# Designing a minibinder for a nucleotidyltransferase domain-containing protein

The target, from an Anaerolineae bacterium: MSNPERWRKFKPLPEDIQQRLVQLQPIFEQNRVKLVYLFGSLAQGRLGHDIDLAILREGENASALYPAITELLGTERVDLVDLGAASPVVRFEVIRTGRLLFTDNEQAQLEFELETLRIYKDTNWMRKRQELILRERMAEWSSNELPSSSG

The starting binder, 67 residues long: SNSKFYELIEDPEKRAKVYDQIMAEIDAAYDALEEAMEEEGLSEEERRDILREALAQILLRGRKKLQ

Backbone model:
């Protein structure tokens, strides 16, 4: 994961951004969207330029919503992540660092988060083993710590 | 409809800390269950059921801290 900026004071989203995001609700309801998180710099309270949305959509990849979302928001500075296709690492980072924006029912968040945590944990031993092996290799060459590897 | 749209007022630093604690509790649950399996001879089905219940309780307790 990228090195997050230090944020000691949380700022709410600007009102105009929040009002635009609320206008997305009919798009989500009409397209079988189960869950949306805002993530990235806006979710962390930074004045970001991109609107990063992670979307769990039943039946179809969330990327198909890009034209409707960017038209409504009035900007092409939108990144969409399809949570249905995302890796457990990406899903967990969105859950841990993102902000819930929408759900089609409150149980959907619980079920998605529970499944994500289960899968993340069940696959964790393999990732820890691979990281340990890499650290041993790098320690033989240097005393510097390794950056986190991409998933 | 039962859909809900949320105001984005949640503190992201608090959320991250809560989920870090949730994962620490899950780690401990896996360790405790592994020890119990060796001592009590639980079946794979019993193990899965116990884990699913424990993880659900850990997640629900942790999420209450965000409400």
């Amino acid at each position: 994961m990228s090195n997050p900026e230090r944020w000691r004071k949380f700022k709410p989203l600007p009102e105009d951004i929040q009002q635009r995001l609320v206008q997305l609700q009919p798009i989500f309801e009409q397209n079988r969207v189960k869950l949306v998180y805002l993530f990235g710099s806006l979710a962390q309270g930074r004045l970001g330029h991109d609107i990063d949305l992670a979307i769990l959509r039943e039946g179809e990849n969330a990327s198909a919503l890009y034209p409707a979302i960017t038209e409504l928001l009035g900007t092409e500075r939108v990144d969409l992540v399809d949570l249905g296709a995302a890796s457990p690492v990406v899903r967990f980072e969105v859950i841990r660092t993102g902000r819930l924006l929408f759900t089609d029912n409150e149980q959907a968040q619980l079920e998605f988060e529970l499944e994500t945590l289960r899968i993340y944990k069940d696959t964790n031993w393999m990732r820890k083993r691979q990281e340990l092996i890499l650290r041993e290799r790098m320690a033989e060459w240097s005393s510097n710590e390794l950056p986190s590897s991409s998933g | 409809s039962n859909s809900k749209f949320y105001e984005l007022i949640e503190d992201p630093e608090k959320r991250a800390k809560v989920y870090d604690q949730i994962m620490a509790e899950i780690d401990a649950a896996y360790d405790a269950l592994e020890e119990a399996m060796e001592e009590e001879g639980l079946s794979e089905e019993e193990r899965r059921d116990i884990l699913r219940e424990a993880l659900a309780q850990i997640l629900l307790r942790g999420r209450k801290k965000l409400q």

The site combines an exposed strand around target L101 with a helical surface running from target E106 to K121. The binder lays a short strand along the first and two helices across the second and neighboring target R96. All structures and effects here are computed predictions for the interface, not measurements. Each design changes the binder and is compared with the best design so far.

1. What would you expect I9F and M23V together to do to binding? Probably weaken it. Binder I9, in a loop, only grazes the target, while M23, in the first helix, rests against target F92, Y120 and K121. The variant has no reliable placement on the target. Valine may be too short for that patch, though either change could be responsible.

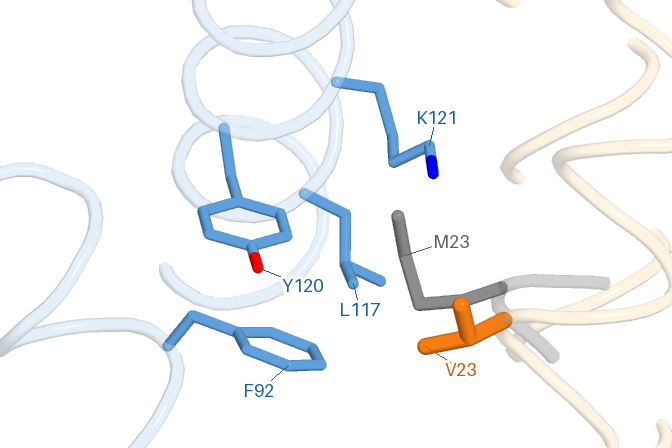
M23V beside target F92, L117, Y120 and K121, with the old side chain gray, the new one orange and target residues blue. The close-ups each come from a single predicted structure, whose polar contacts are dashed; the text counts only contacts that most of the models share.

2. What is the predicted binding outcome of E10K? A reduction. Binder loop residue E10 only brushes target F10 and R99, yet with lysine the complex becomes uncertain. So little contact explains little, although a positive charge near target R99 may be unfavorable.

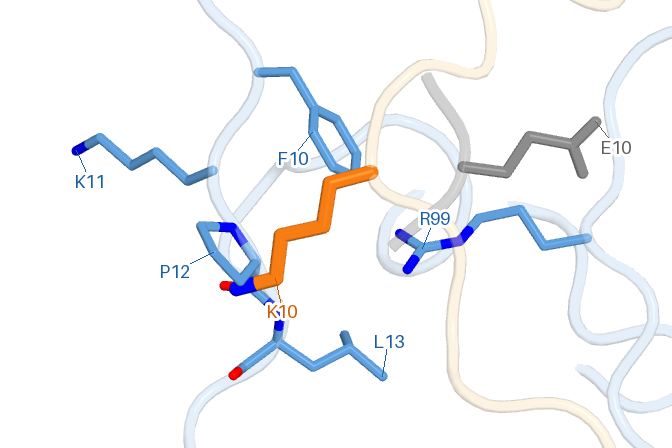
E10K, laid onto the earlier design's pose, near target F10, K11 and R99.

3. Is I22V with A56D neutral for binding? No, it is predicted to be very detrimental. Binder I22 hardly reaches target L117, while A56, in the second helix, sits against target L114. No dependable pose remains. Aspartate's short, charged side chain plausibly suits that leucine poorly, but the changes are not separated.

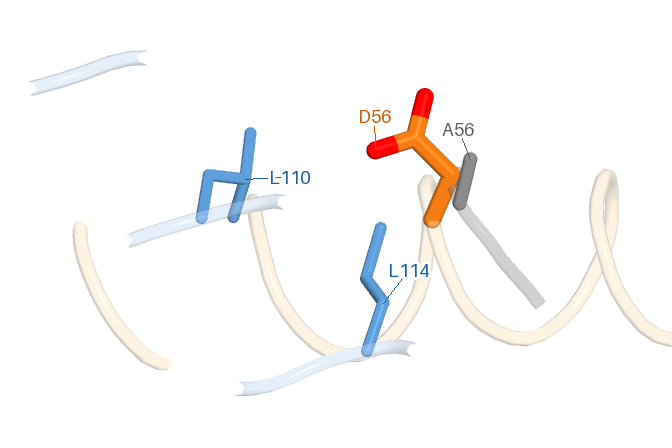
A56D near target L110 and L114.

4. What is the likely effect of S3P with A56G? Likely a loss in binding. Binder S3, just before the strand, hydrogen bonds to target E29 and to the backbone of target D104. Proline has neither a hydroxyl nor a backbone NH, and glycine removes the methyl that meets target L114. Either could explain why the binder no longer docks convincingly.

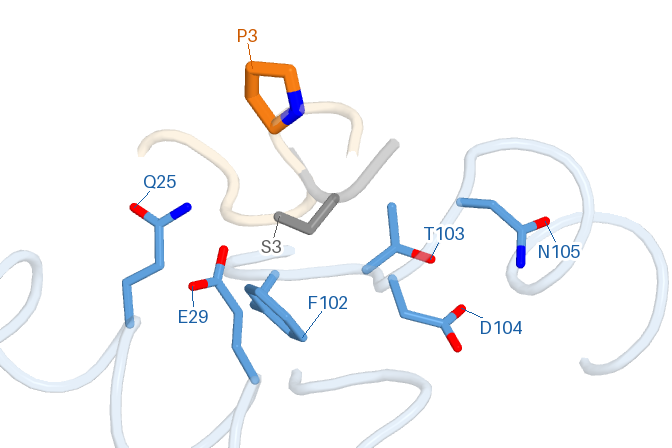
S3P, laid onto the earlier design's pose, near target E29, F102 and D104.

5. L59E: keep or toss? Toss; predicted binding worsens sharply. Binder L59, in the second helix, nestles among target L110, E113, L114 and L117. Glutamate leaves no trustworthy pose, probably because it puts a negative charge among leucines and next to another acid.

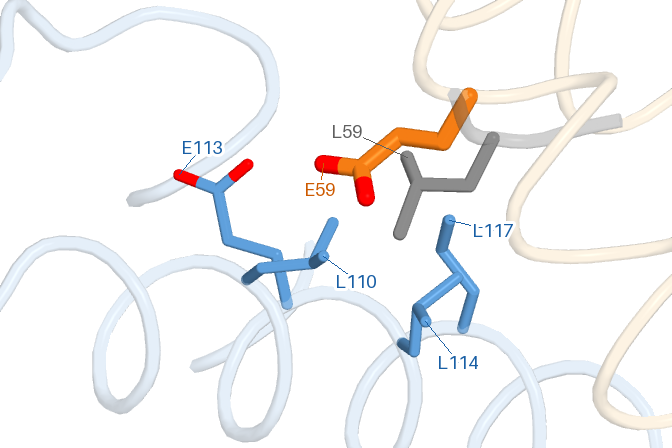
L59E among target L110, E113, L114 and L117.

6. What would you expect from P12G with I26D? Probably much weaker binding. In the binder's first helix, P12 touches target F10 and Q44, and I26 lies against target L117 and K121. The variant cannot be placed with confidence. Glycine may loosen the helix, and aspartate removes a nonpolar contact, but their shares are unknown.

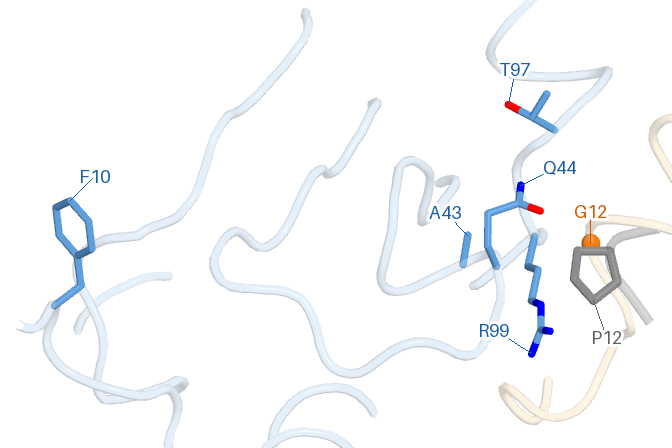
P12G near target F10, A43 and Q44.

7. How does binding fare with L8E and D20G? The prediction is a reduction. Binder loop residue L8 tucks against target L13, R99 and L101, with a backbone hydrogen bond to R99, while binder D20 forms a salt bridge with target R96. Neither replacement holds a stable contact. A new contact between binder E7 and target V22 apparently cannot compensate.

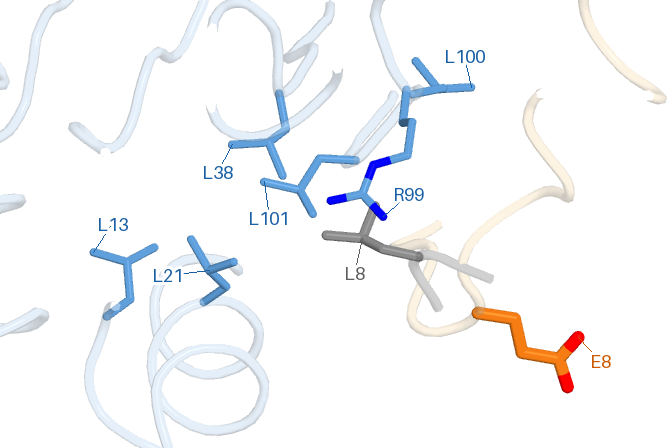
L8E near target L13, L21, R99 and L101.

8. Is I9E with L55S a neutral change? No, it is predicted to help binding. Binder position 9 goes from grazing target F10 and R99 to a backbone hydrogen bond with R99, whose charge may also suit glutamate. Binder L55 lies against target R118, whereas serine only skims target L114. Binder D20 packs closer to target R96, but contacts with target L110, K121 and D122 are lost elsewhere. The contacts do not clearly explain the gain, and both changes carry forward.

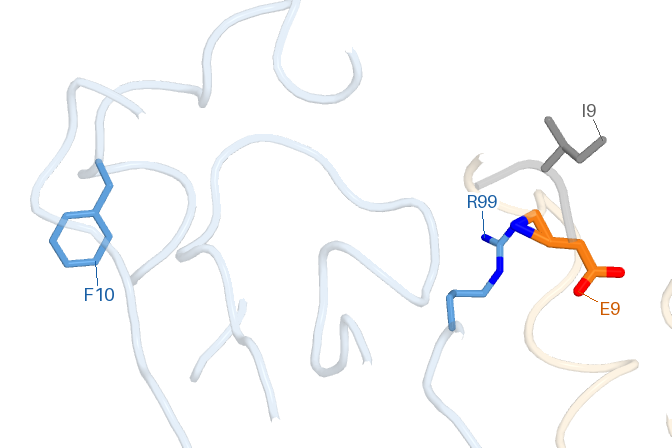
I9E beside target F10 and R99.

9. What is the likely effect of Y6H with I26M? Likely a loss in binding. Binder Y6 lies along target L100 to T103 and pairs its backbone with target L101, while histidine keeps no lasting contact. Binder M26 retains target L117 and adds K121. The lost strand contacts are a plausible cause, though methionine may contribute.

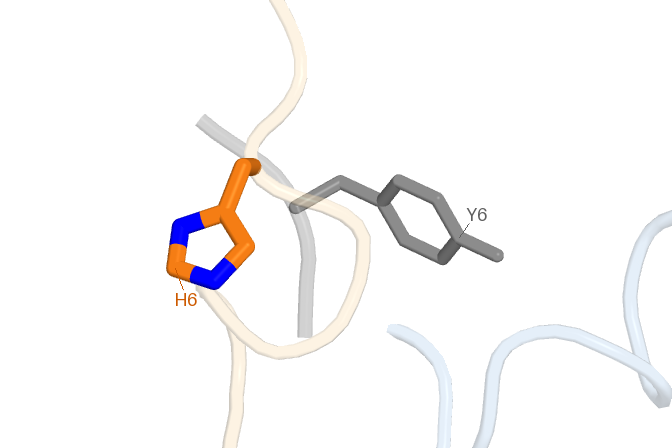
Y6H, with the old binder laid onto the new pose and no target residue near enough to draw.

10. Keep or toss A16Y? Toss; computed binding falls steeply. Binder A16, in the first helix, sits against target R96 and shares a backbone hydrogen bond with it. Tyrosine meets target T97 instead, and binder D20 loses its packing on target R96. The ring is probably too large for this close approach.

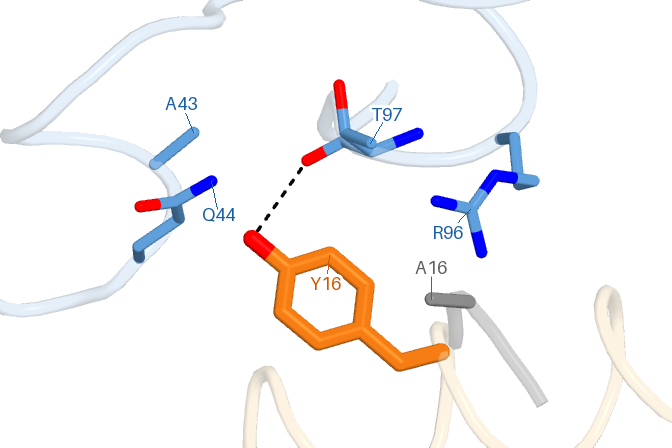
A16Y near target Q44, R96 and T97.

11. What would you expect A56K to do to binding? Probably strengthen it. Both binder residues pack against target L114, so no new partner explains the gain. Unlike aspartate or glycine, lysine can lay a long carbon chain on leucine while leaving its charge exposed, which may be the advantage. A56K carries forward.

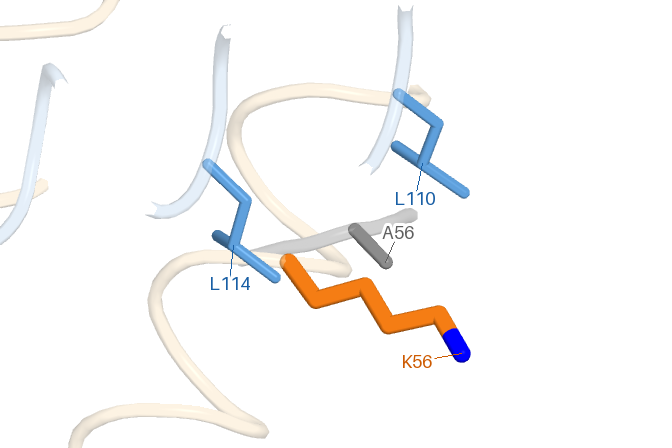
A56K beside target L110 and L114.

12. What is the predicted outcome of Y30F? No meaningful shift. Either ring, in the binder's first helix, rests on target K121, so the hydroxyl appears dispensable. Added contacts from binder Y6 to target T103 and binder L8 to target L101 bring no clear benefit, and Y30 stays.

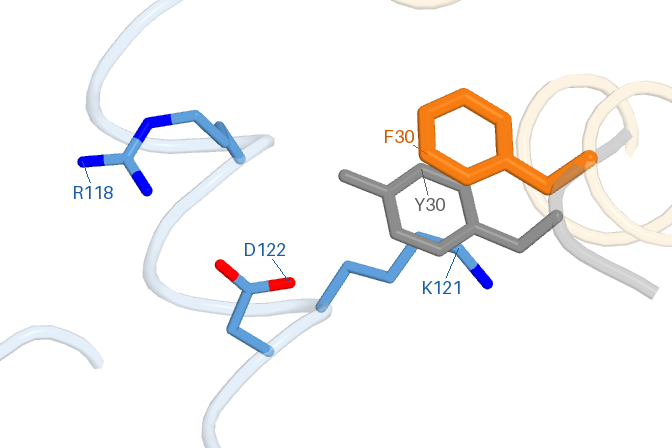
Y30F near target R118, K121 and D122.

13. Is P12A with R52Q neutral for binding? Yes, it is predicted to be. Binder A12 touches target Q44 as proline does, and Q52, in the second helix, touches target L114 as arginine does. The preserved contacts suggest that both positions have some latitude. Neither change is kept.

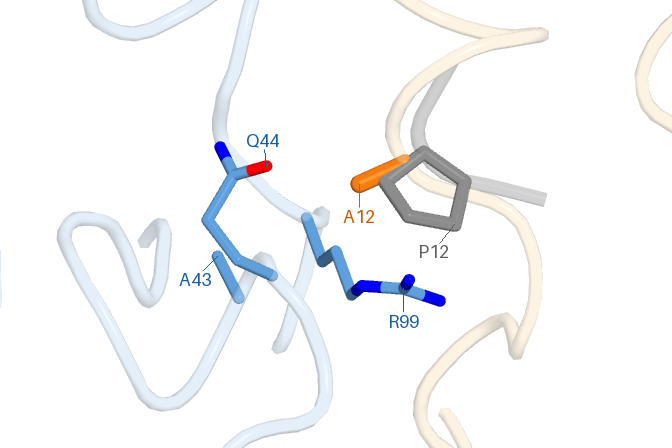
P12A near target A43, Q44 and R99.

14. What is the likely effect of I26F with R52L? Likely no real change in binding. Binder F26 extends beyond target L117 to R118 and K121, while binder L52 has only slight contact with target L114. A gain and a loss may cancel, or both may be minor. The pair is not adopted.

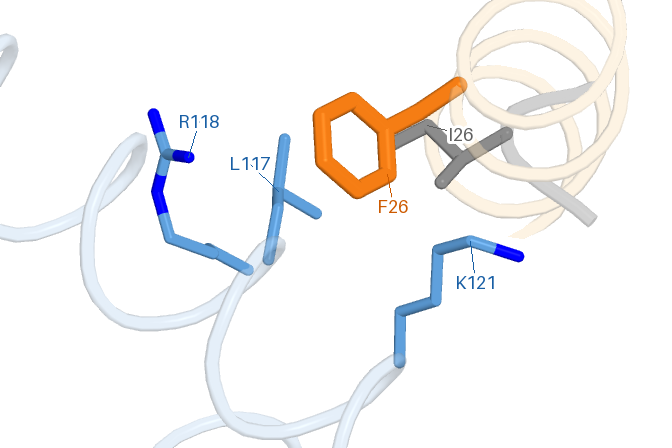
I26F beside target L117, R118 and K121.

15. D20I with R52S: keep or toss? Toss; modelled binding is far worse. Binder I20 still touches target R96 but cannot form the salt bridge, and binder S52 loses hold of target L114. Binder R15 also stops packing on target R96. Both designs that remove D20 fare poorly, which suggests its charge matters, although each has a second change.

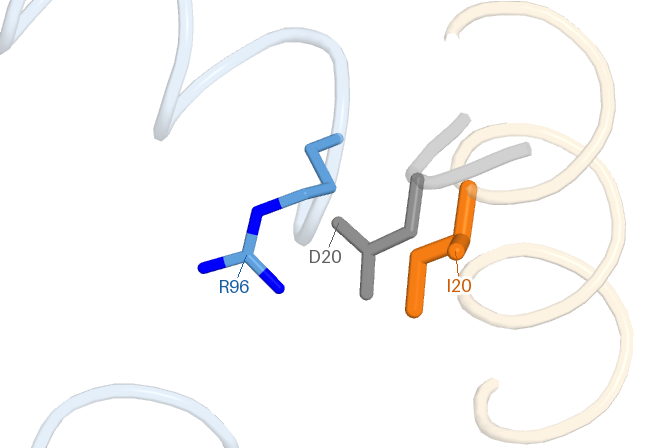
D20I beside target R96.

16. What would you expect L60Y to do to binding? Probably weaken it. Binder L60, in the second helix, meets target L110, leucine against leucine. Tyrosine makes no consistent contact, perhaps because its rigid ring cannot settle into the same space.

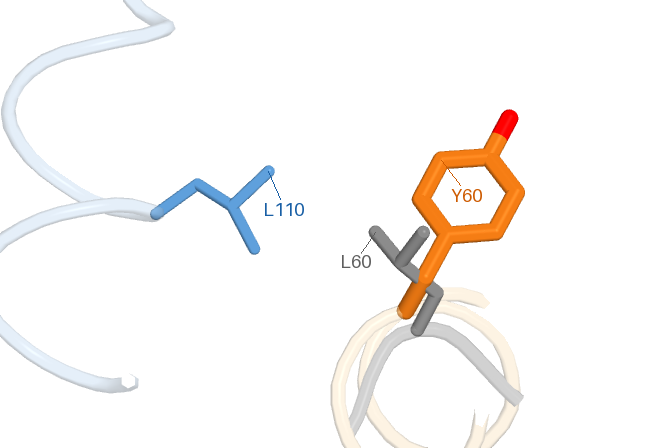
L60Y beside target L110.

17. What is the predicted binding outcome of E7T with R15K? An improvement. Binder loop residue E7 has no regular partner, and threonine just reaches target Q18. Binder K15 keeps arginine's hydrogen bonds to the backbone of target I95 and G98 but gives up the salt bridge to target E113. Elsewhere, binder E13 gains a salt bridge to target K9, and binder L8 trades target Q18 for L101. These shifts may explain the gain, but neither change can be credited alone. Both carry forward.

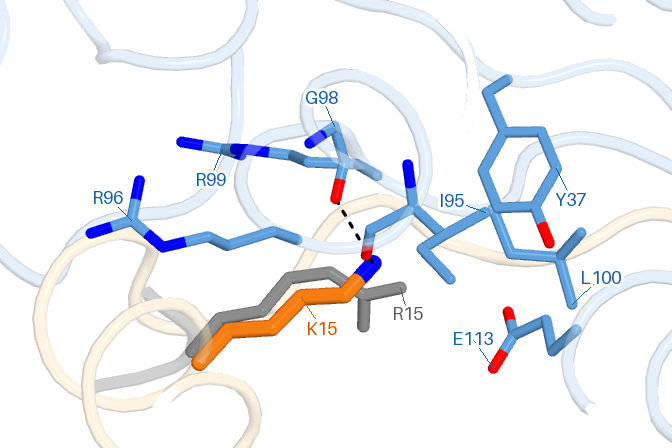
R15K near target I95, R96, G98 and E113.

18. Is I26M on its own neutral? No, it is predicted to harm binding. Methionine contacts target L117 just as binder I26 does, so local contacts do not explain the drop, although binder E13 loses its salt bridge to target K9. This change may therefore share the blame in design 9.

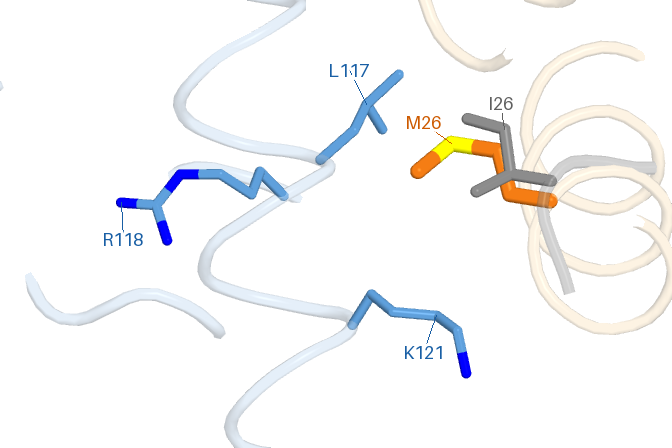
I26M near target L117, R118 and K121.

19. What is the likely effect of R63Y? Likely no real change in binding. Binder R63, in the second helix, forms a salt bridge with target E113. Tyrosine hydrogen bonds to that residue and packs against it and target Q109 and L110, apparently an even trade. R63 stays.

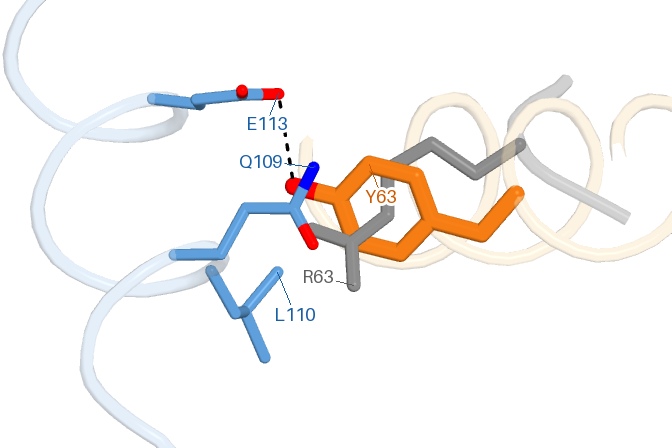
R63Y beside target Q109, L110 and E113.

The best overall is design 17, which carries E7T, I9E, R15K, L55S and A56K. Its interface is modelled with confidence, and it is predicted to bind far better than the start.

Its sequence: SNSKFYTLEEDPEKKAKVYDQIMAEIDAAYDALEEAMEEEGLSEEERRDILREASKQILLRGRKKLQ

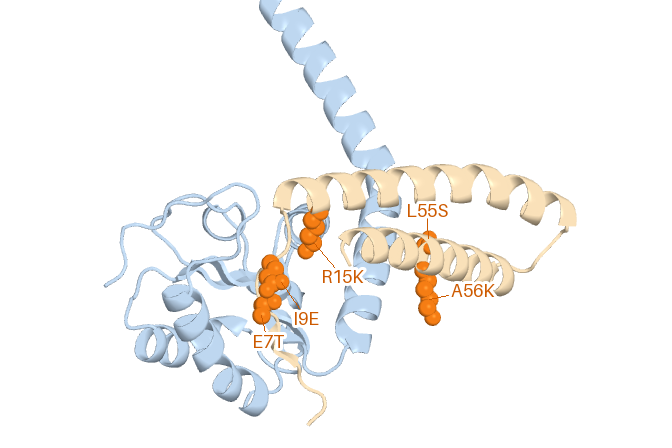
The whole final complex, with the target pale blue, the binder pale orange and side chains that differ from the start as orange spheres.

The predictions favor a binder strand that pairs with target L101 to D104, with binder F5, Y6 and L8 covering nearby nonpolar side chains. Around target R96, they favor a small residue at binder position 16 and an acid at 20, with K15 bonding to the neighboring target backbone. Along the target's L110 to K121 helix, they favor nonpolar binder M23, I26, L59 and L60, plus the long side chain of K56. Binder D27 and R63 meet the charges of target K121 and E113, though tyrosine also serves at 63, and either tyrosine or phenylalanine suits 30.

The predictions argue against an acid at binder position 59, tyrosine at 16 or 60, lysine at 10 and methionine at 26. Less certainly, since those changes come in pairs, they also discourage acids at 8, 26 or 56, removing D20, and disturbing the strand at S3 or Y6.